Student: How does a binder grip a site that mixes oily side chains with acids and an arginine? The target is an anti-sigma factor antagonist from Microbispora, and its partner is a 68-residue minibinder.

Target sequence: MVALMKDLRVTTNLHPPFTIITVTGELDAASQHLVREAAETPLTRPDVRLLFDLTHLDFIDSSGMDVILDCYSRLDQAGRVAVCGLSAHQQRLFDLMGITGRIPTYPTLQDALTYGAEP

Starting binder: SSEKLKEAKEIAEEIIKELEKLSGKSKEILEVAKKLFNEILKSENFEEELEEFKKYLKKLIKKLKKQQ

Folding the sequences together gives this model.
């Protein structure tokens, strides 16, 4: 599934054990609904494991980070949401918002698939 | 501290001041921006990180202006 806006592209790919939501461009208050919409179907399954691939994310603010936190809250289990591909700047933002204490982050997609897939 | 650090601090402080004028209710955004600035100043790579911080703040301000 591909969702497009001028500044944001969202794709979803099933790569067991993950459903990977890939976000490209600028994730903010104007675009965050596209990510929420992409997550709706996966979130109907309580056993889903979401991986947000943010490797090509150009911008994120608190509205965008709230989307990821809301997905975490809806799944109500540790390890059901993970993030990969944050830049150094984005990693600091996630740290300061308190996200990394709840949601594991991996430097790359490959790291997430290798180390984040453990039961 | 270098002359680049002093210049970067002045630019970042000016951008933060502009953010204060725009944010009305965006106290959380401002607090995160201030904390991020202080963390970057402690980094071994502070010059490179300050450049990314400036880019981020300028874009954030541009987006907030569009929302108003």
């Amino acid at each position: 599934m591909v969702a497009l806006m001028k500044d944001l592209r969202v794709t979803t790919n099933l790569h067991p054990p993950f459903t990977i939501i890939t976000v490209t461009g600028e994730l903010d208050a104007a675009s965050q609904h596209l990510v929420r919409e992409a997550a709706e179907t996966p979130l109907t399954r309580p056993d889903v494991r979401l991986l947000f691939d943010l490797t090509h994310l150009d911008f994120i603010d608190s509205s965008g980070m709230d989307v990821i936190l809301d997905c975490y809250s809806r799944l109500d289990q540790a390890g059901r949401v993970a993030v990969c591909g944050l830049s150094a700047h984005q990693q600091r933002l996630f740290d300061l918002m308190g996200i990394t204490g709840r949601i594991p982050t991996y430097p790359t997609l490959q790291d997430a698939l290798t180390y984040g897939a453990e039961p | 501290s270098s002359e680049k650090l002093k210049e970067a601090k002045e630019i970042a402080e000016e951008i933060i001041k502009e953010l204060e004028k725009l944010s009305g209710k965006s106290k959380e955004i401002l607090e995160v921006a201030k904390k991020l600035f202080n963390e970057i100043l402690k980094s071994e790579n502070f010059e490179e990180e300050l450049e990314e911080f400036k880019k981020y703040l300028k874009k954030l301000i541009k987006k907030l202006k569009k929302q108003q």

Tutor: It has to cover the nonpolar surface while leaving charged groups with partners or access to water. All structures and outcomes here come from a prediction model, and real binding may differ. Each trial mutates the parent, meaning the best binder so far, and is compared with it.

Student: What does p.Glu28Lys + p.Glu39Ala do?

Tutor: The pair is predicted to improve binding and becomes the parent. In the binder's second helix, Lys28 keeps the contact with target Met97, reaches Ser62 and forms a salt bridge with Asp66. Ala39 gives up a bridge to target Arg92 and contact with Leu96. The new charge pair may outweigh those losses, but neither mutation is tested alone.

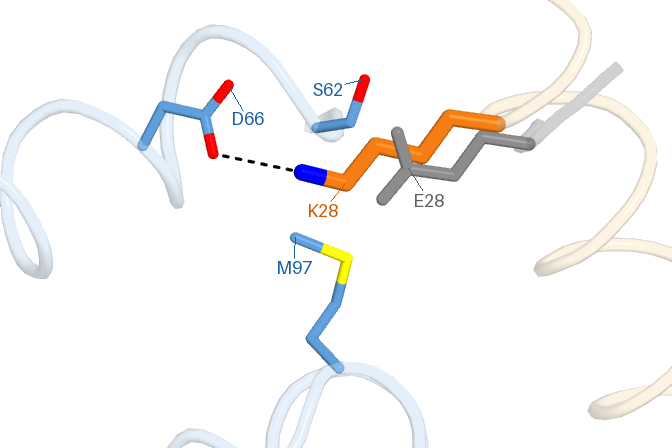
Position 28 in p.Glu28Lys, with the old side chain gray, the new one orange, and target Ser62, Asp66 and Met97 blue. The close-ups each come from a single predicted structure, whose polar contacts are dashed; the text counts only contacts that most of the models share.

Student: And p.Ser43Glu, in the binder's loop?

Tutor: It ranks lower. Serine only grazes target Arg92, whereas glutamate forms a salt bridge with it. Meanwhile, binder Lys59 stops packing against target Glu26. An added charge pair evidently need not help the interface as a whole.

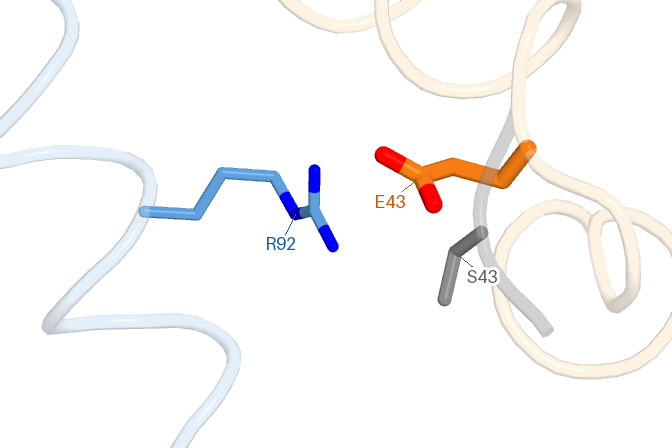
The p.Ser43Glu mutation with target Arg92.

Student: What about p.Tyr56Arg, in the third helix?

Tutor: That is far less likely to bind, by the model. Tyr56 lies against target Phe59, His89 and Leu93 and hydrogen-bonds to the Ile60 backbone. With arginine, the binder cannot be placed reliably. A flexible, charged chain probably substitutes poorly for a ring on this largely nonpolar patch.

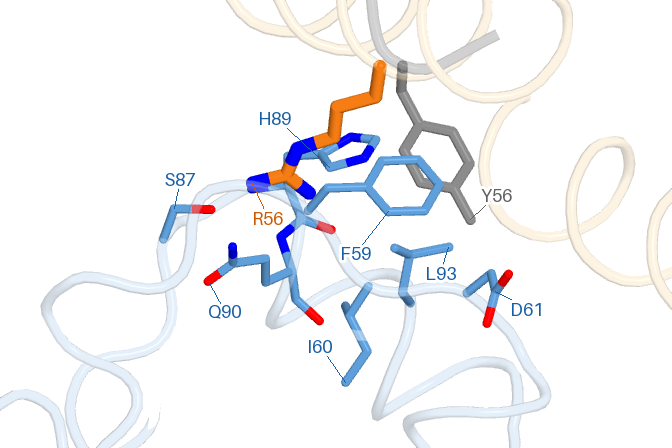
The p.Tyr56Arg variant laid onto the parent's pose, with target Phe59, Ile60, His89 and Leu93.

Student: How does p.Ile40Asp fare?

Tutor: It ranks far lower. Ile40 hardly reaches target Arg92, yet the variant has no dependable binding arrangement, so direct contacts don't explain the drop. Aspartate may destabilize the binder's second helix or its internal packing.

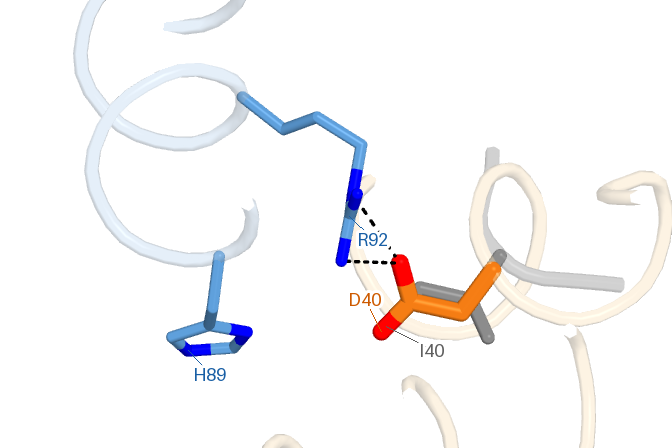
The p.Ile40Asp mutation with target His89 and Arg92.

Student: What happens with p.Lys63Thr?

Tutor: It is predicted to impair binding. From the third helix, Lys63 forms salt bridges with target Glu26 and Asp28 and leans on Phe59. Short, neutral threonine keeps only a contact with Asp28, suggesting that reach and positive charge matter.

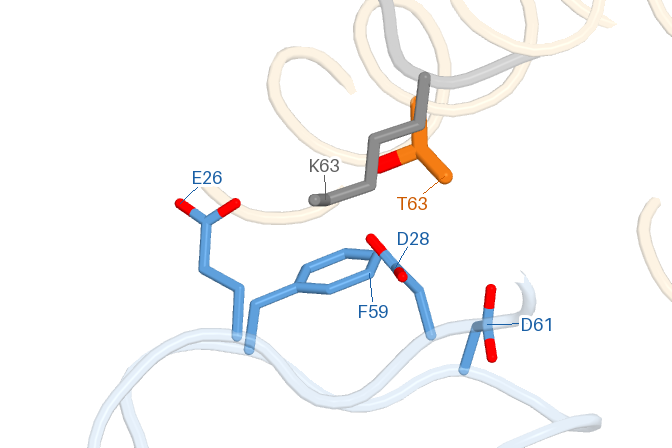
The p.Lys63Thr mutation with target Glu26, Asp28 and Phe59.

Student: And p.Lys63Met at the same position?

Tutor: This also ranks lower. The model finds no trustworthy placement, so the new contacts are unknown. Methionine has much of lysine's length without its charge, which suggests that length alone cannot satisfy the target's acids.

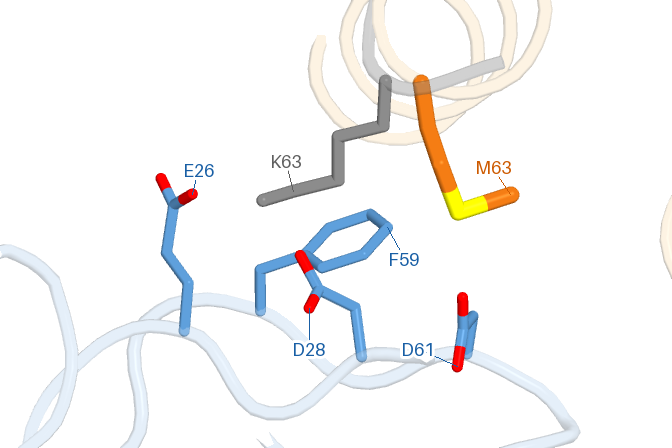
Target Glu26, Asp28 and Phe59 around p.Lys63Met.

Student: What comes of p.Leu60Met?

Tutor: The ranking is essentially unchanged, and the parent keeps leucine. Either side chain rests on target Phe59 from the third helix, so this contact seems to tolerate both hydrophobic shapes.

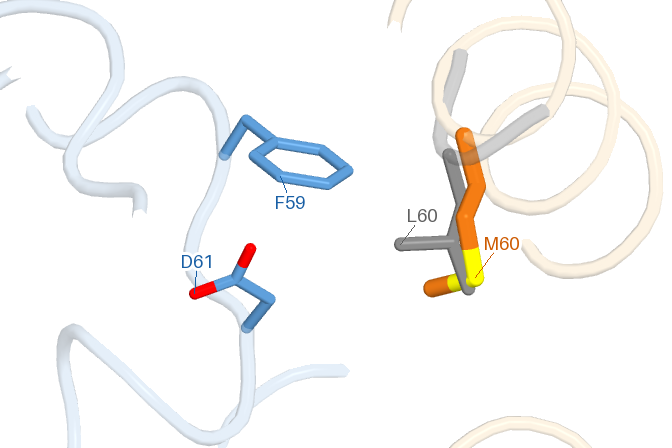
The p.Leu60Met mutation with target Phe59 and Asp61.

Student: How about p.Lys28Asn + p.Lys35Glu?

Tutor: The variant is less likely to bind, by the model. Asn28 loses the bridge to target Asp66 and the Ser62 contact, and only brushes Met97. Binder position 35 touches target Leu96 with either charge. That points toward position 28, although this trial cannot separate the two.

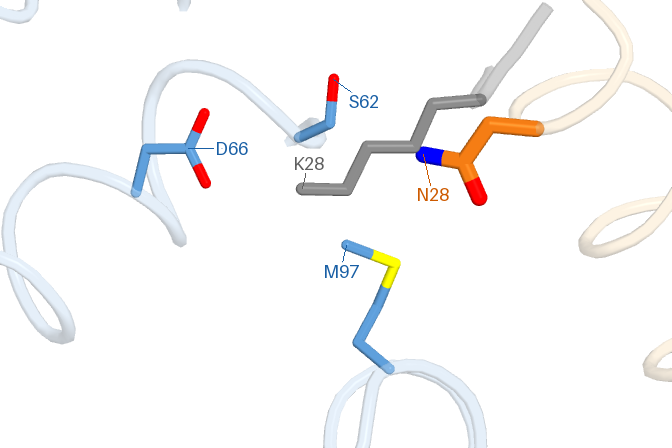
The p.Lys28Asn mutation with target Ser62, Asp66 and Met97.

Student: What does p.Val32Leu do in the second helix?

Tutor: It ranks higher and is carried forward. Valine scarcely reaches target Leu93, Leu96 and Met97, while leucine settles against them. Its extra carbon probably closes a gap and shields this oily patch from water.

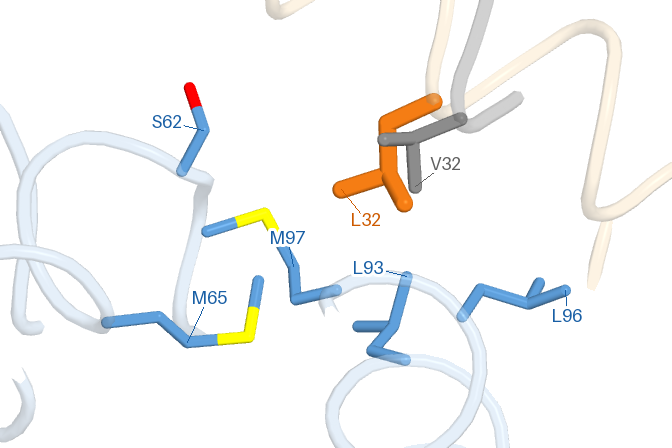
Target Leu93, Leu96 and Met97 around p.Val32Leu.

Student: Back in the loop, what about p.Ser43Pro?

Tutor: It is predicted to impair binding greatly. In the current parent, Ser43 hydrogen-bonds to target Arg92. Proline makes no lasting target contact, and binder Lys28 loses touch with target Met97. Besides removing the hydroxyl, proline restricts the backbone and may shift the neighboring helices.

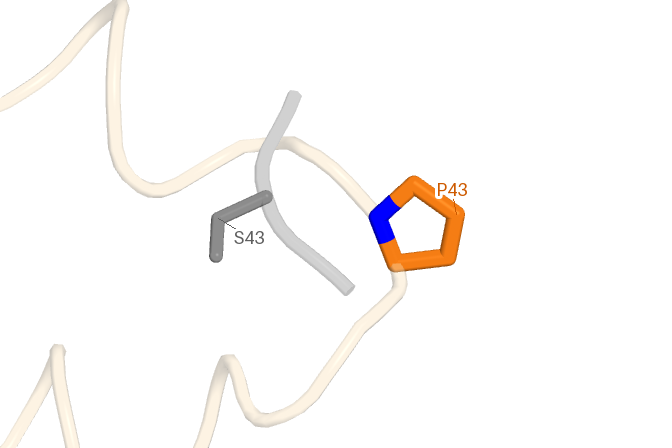
The p.Ser43Pro mutation, with the parent laid onto the new pose.

Student: And p.Ile29Glu?

Tutor: The model finds this more likely to bind, and it becomes the parent. Isoleucine only skims target Ser62. From the same spot on the second helix, glutamate fits against Asp61 and Ser62 and hydrogen-bonds to the serine's side chain and backbone. Those bonds apparently outweigh the like charge of Asp61 and losses elsewhere: binder Tyr56's hydrogen bond to target Ile60, and binder Lys59's packing against target Glu26.

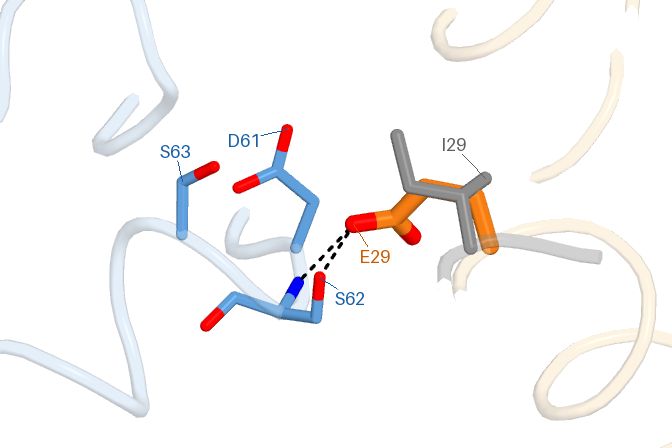
The p.Ile29Glu mutation with target Asp61, Ser62 and Ser63.

Student: What follows from p.Glu29His + p.Lys63Tyr?

Tutor: The pair ranks far lower. No reliable complex emerges, so the new contacts cannot be read. The mutations replace both the glutamate bonded to target Ser62 and the lysine paired with target Glu26 and Asp28. Earlier trials make the lysine's loss a likely contributor, but histidine's share is unknown.

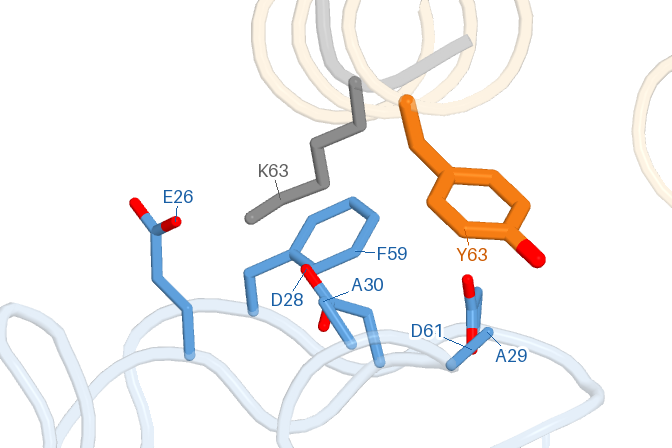
The p.Lys63Tyr mutation with target Glu26, Asp28 and Phe59.

Student: How does p.Glu52Tyr do?

Tutor: It ranks about level, so the parent stays. Both side chains touch target His89 from the third helix. Binder Phe53 gains contacts with target His89, Arg92 and Leu93, but binder Lys28 leaves target Met97, and binder Leu32 and Lys35 leave target Leu96. The gains and losses may cancel.

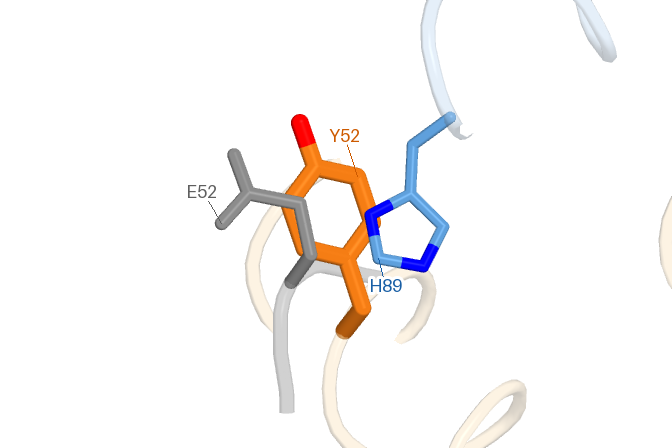
The p.Glu52Tyr mutation with target His89.

Student: What about p.Leu32Phe + p.Ala39Leu?

Tutor: Together they are predicted to impair binding severely. Phe32 keeps target Leu96 and Met97 but trades Leu93 for Ser62. Leu39 meets target Leu96, whereas alanine only grazes Arg92. The added bulk may keep the second helix from seating well, though neither mutation can be blamed alone.

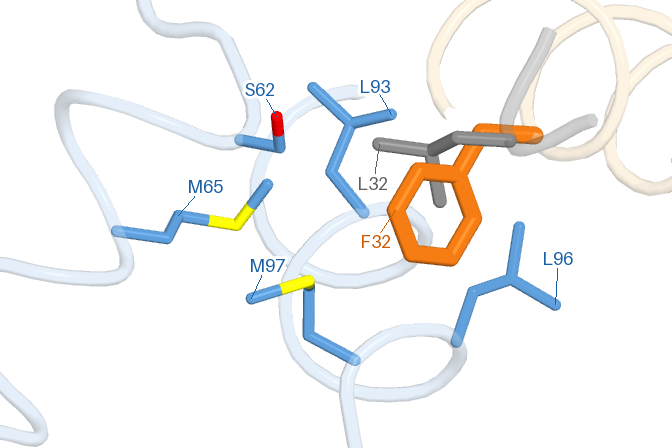
Target Ser62, Leu93, Leu96 and Met97 around p.Leu32Phe.

Student: And p.Leu36Tyr + p.Leu57Gly?

Tutor: This ranks higher, and both mutations enter the parent. On the second helix, Tyr36 retains leucine's contacts with target Arg92, Leu93 and Leu96, and adds packing and a hydrogen bond with His89. Binder position 57 has no persistent target contact before or after.

Elsewhere, binder Ala39 and Lys59 gain packing against target Arg92 and Glu26, respectively. Binder Leu32 loses target Leu96, while target Arg92 loses its hydrogen bond with binder Ser43 and its packing with binder Glu49. Tyrosine's ring and hydroxyl offer a plausible explanation, but its effect is not isolated from glycine's.

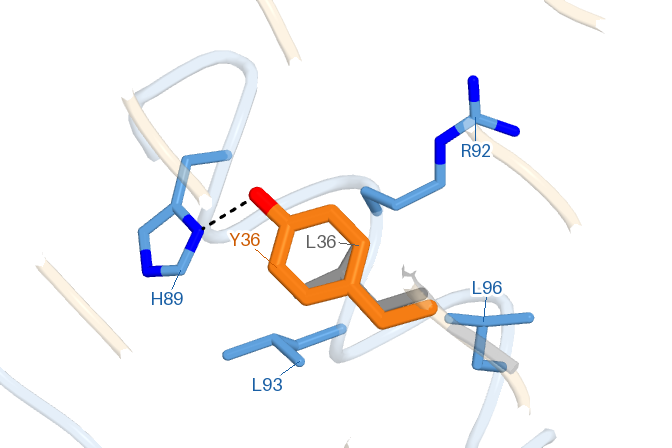
The p.Leu36Tyr mutation with target His89, Arg92, Leu93 and Leu96.

Student: What does p.Ile40Val do?

Tutor: Predicted binding is about the same, and isoleucine stays. Neither residue holds a contact with the target. Tolerance of valine, set against the aspartate result, suggests a nonpolar role within the binder.

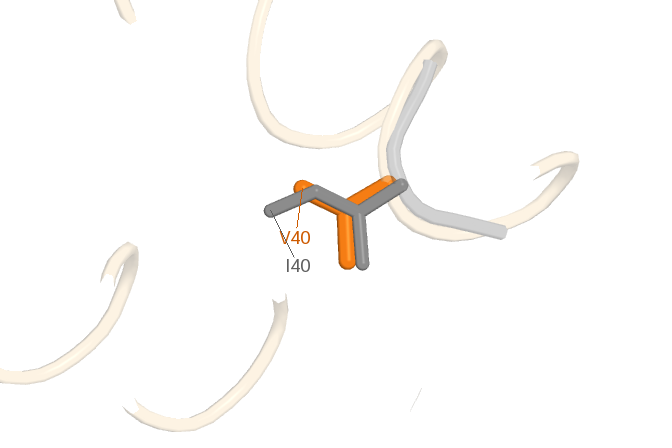
A close-up of p.Ile40Val.

Student: Which design comes out best overall?

Tutor: The one carrying p.Glu28Lys + p.Ile29Glu + p.Val32Leu + p.Leu36Tyr + p.Glu39Ala + p.Leu57Gly. It ranks far higher than the start, and its interface is predicted with confidence.

Final binder: SSEKLKEAKEIAEEIIKELEKLSGKSKKELELAKKYFNAILKSENFEEELEEFKKYGKKLIKKLKKQQ

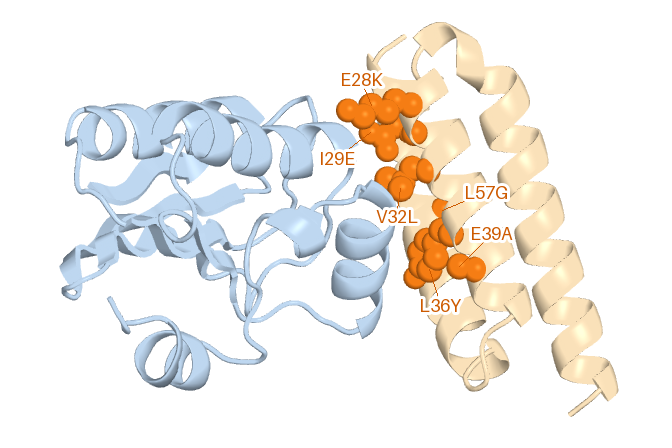
The whole final complex, with the target pale blue, the binder pale orange, and side chains that differ from the start as orange spheres.

Student: So what does this target want from a binder?

Tutor: The predictions favor a fitted nonpolar center. Binder Leu32 covers target Leu93 and Met97, binder Tyr36 and Tyr56 both meet target His89 and Leu93, and leucine or methionine at binder position 60 joins Tyr56 on target Phe59.

Around it, they favor long polar side chains: lysines at binder positions 59 and 63 for the acidic patch of target Glu26 and Asp28, lysine at 28 for target Asp66, and glutamate at 29 for target Ser62. Binder Glu49 supplies a salt bridge to target Arg92.

In the binder, they argue against removing the charge at 63, placing arginine at 56 or aspartate at 40, putting glutamate or proline at loop position 43, and enlarging Leu32 and Ala39 together.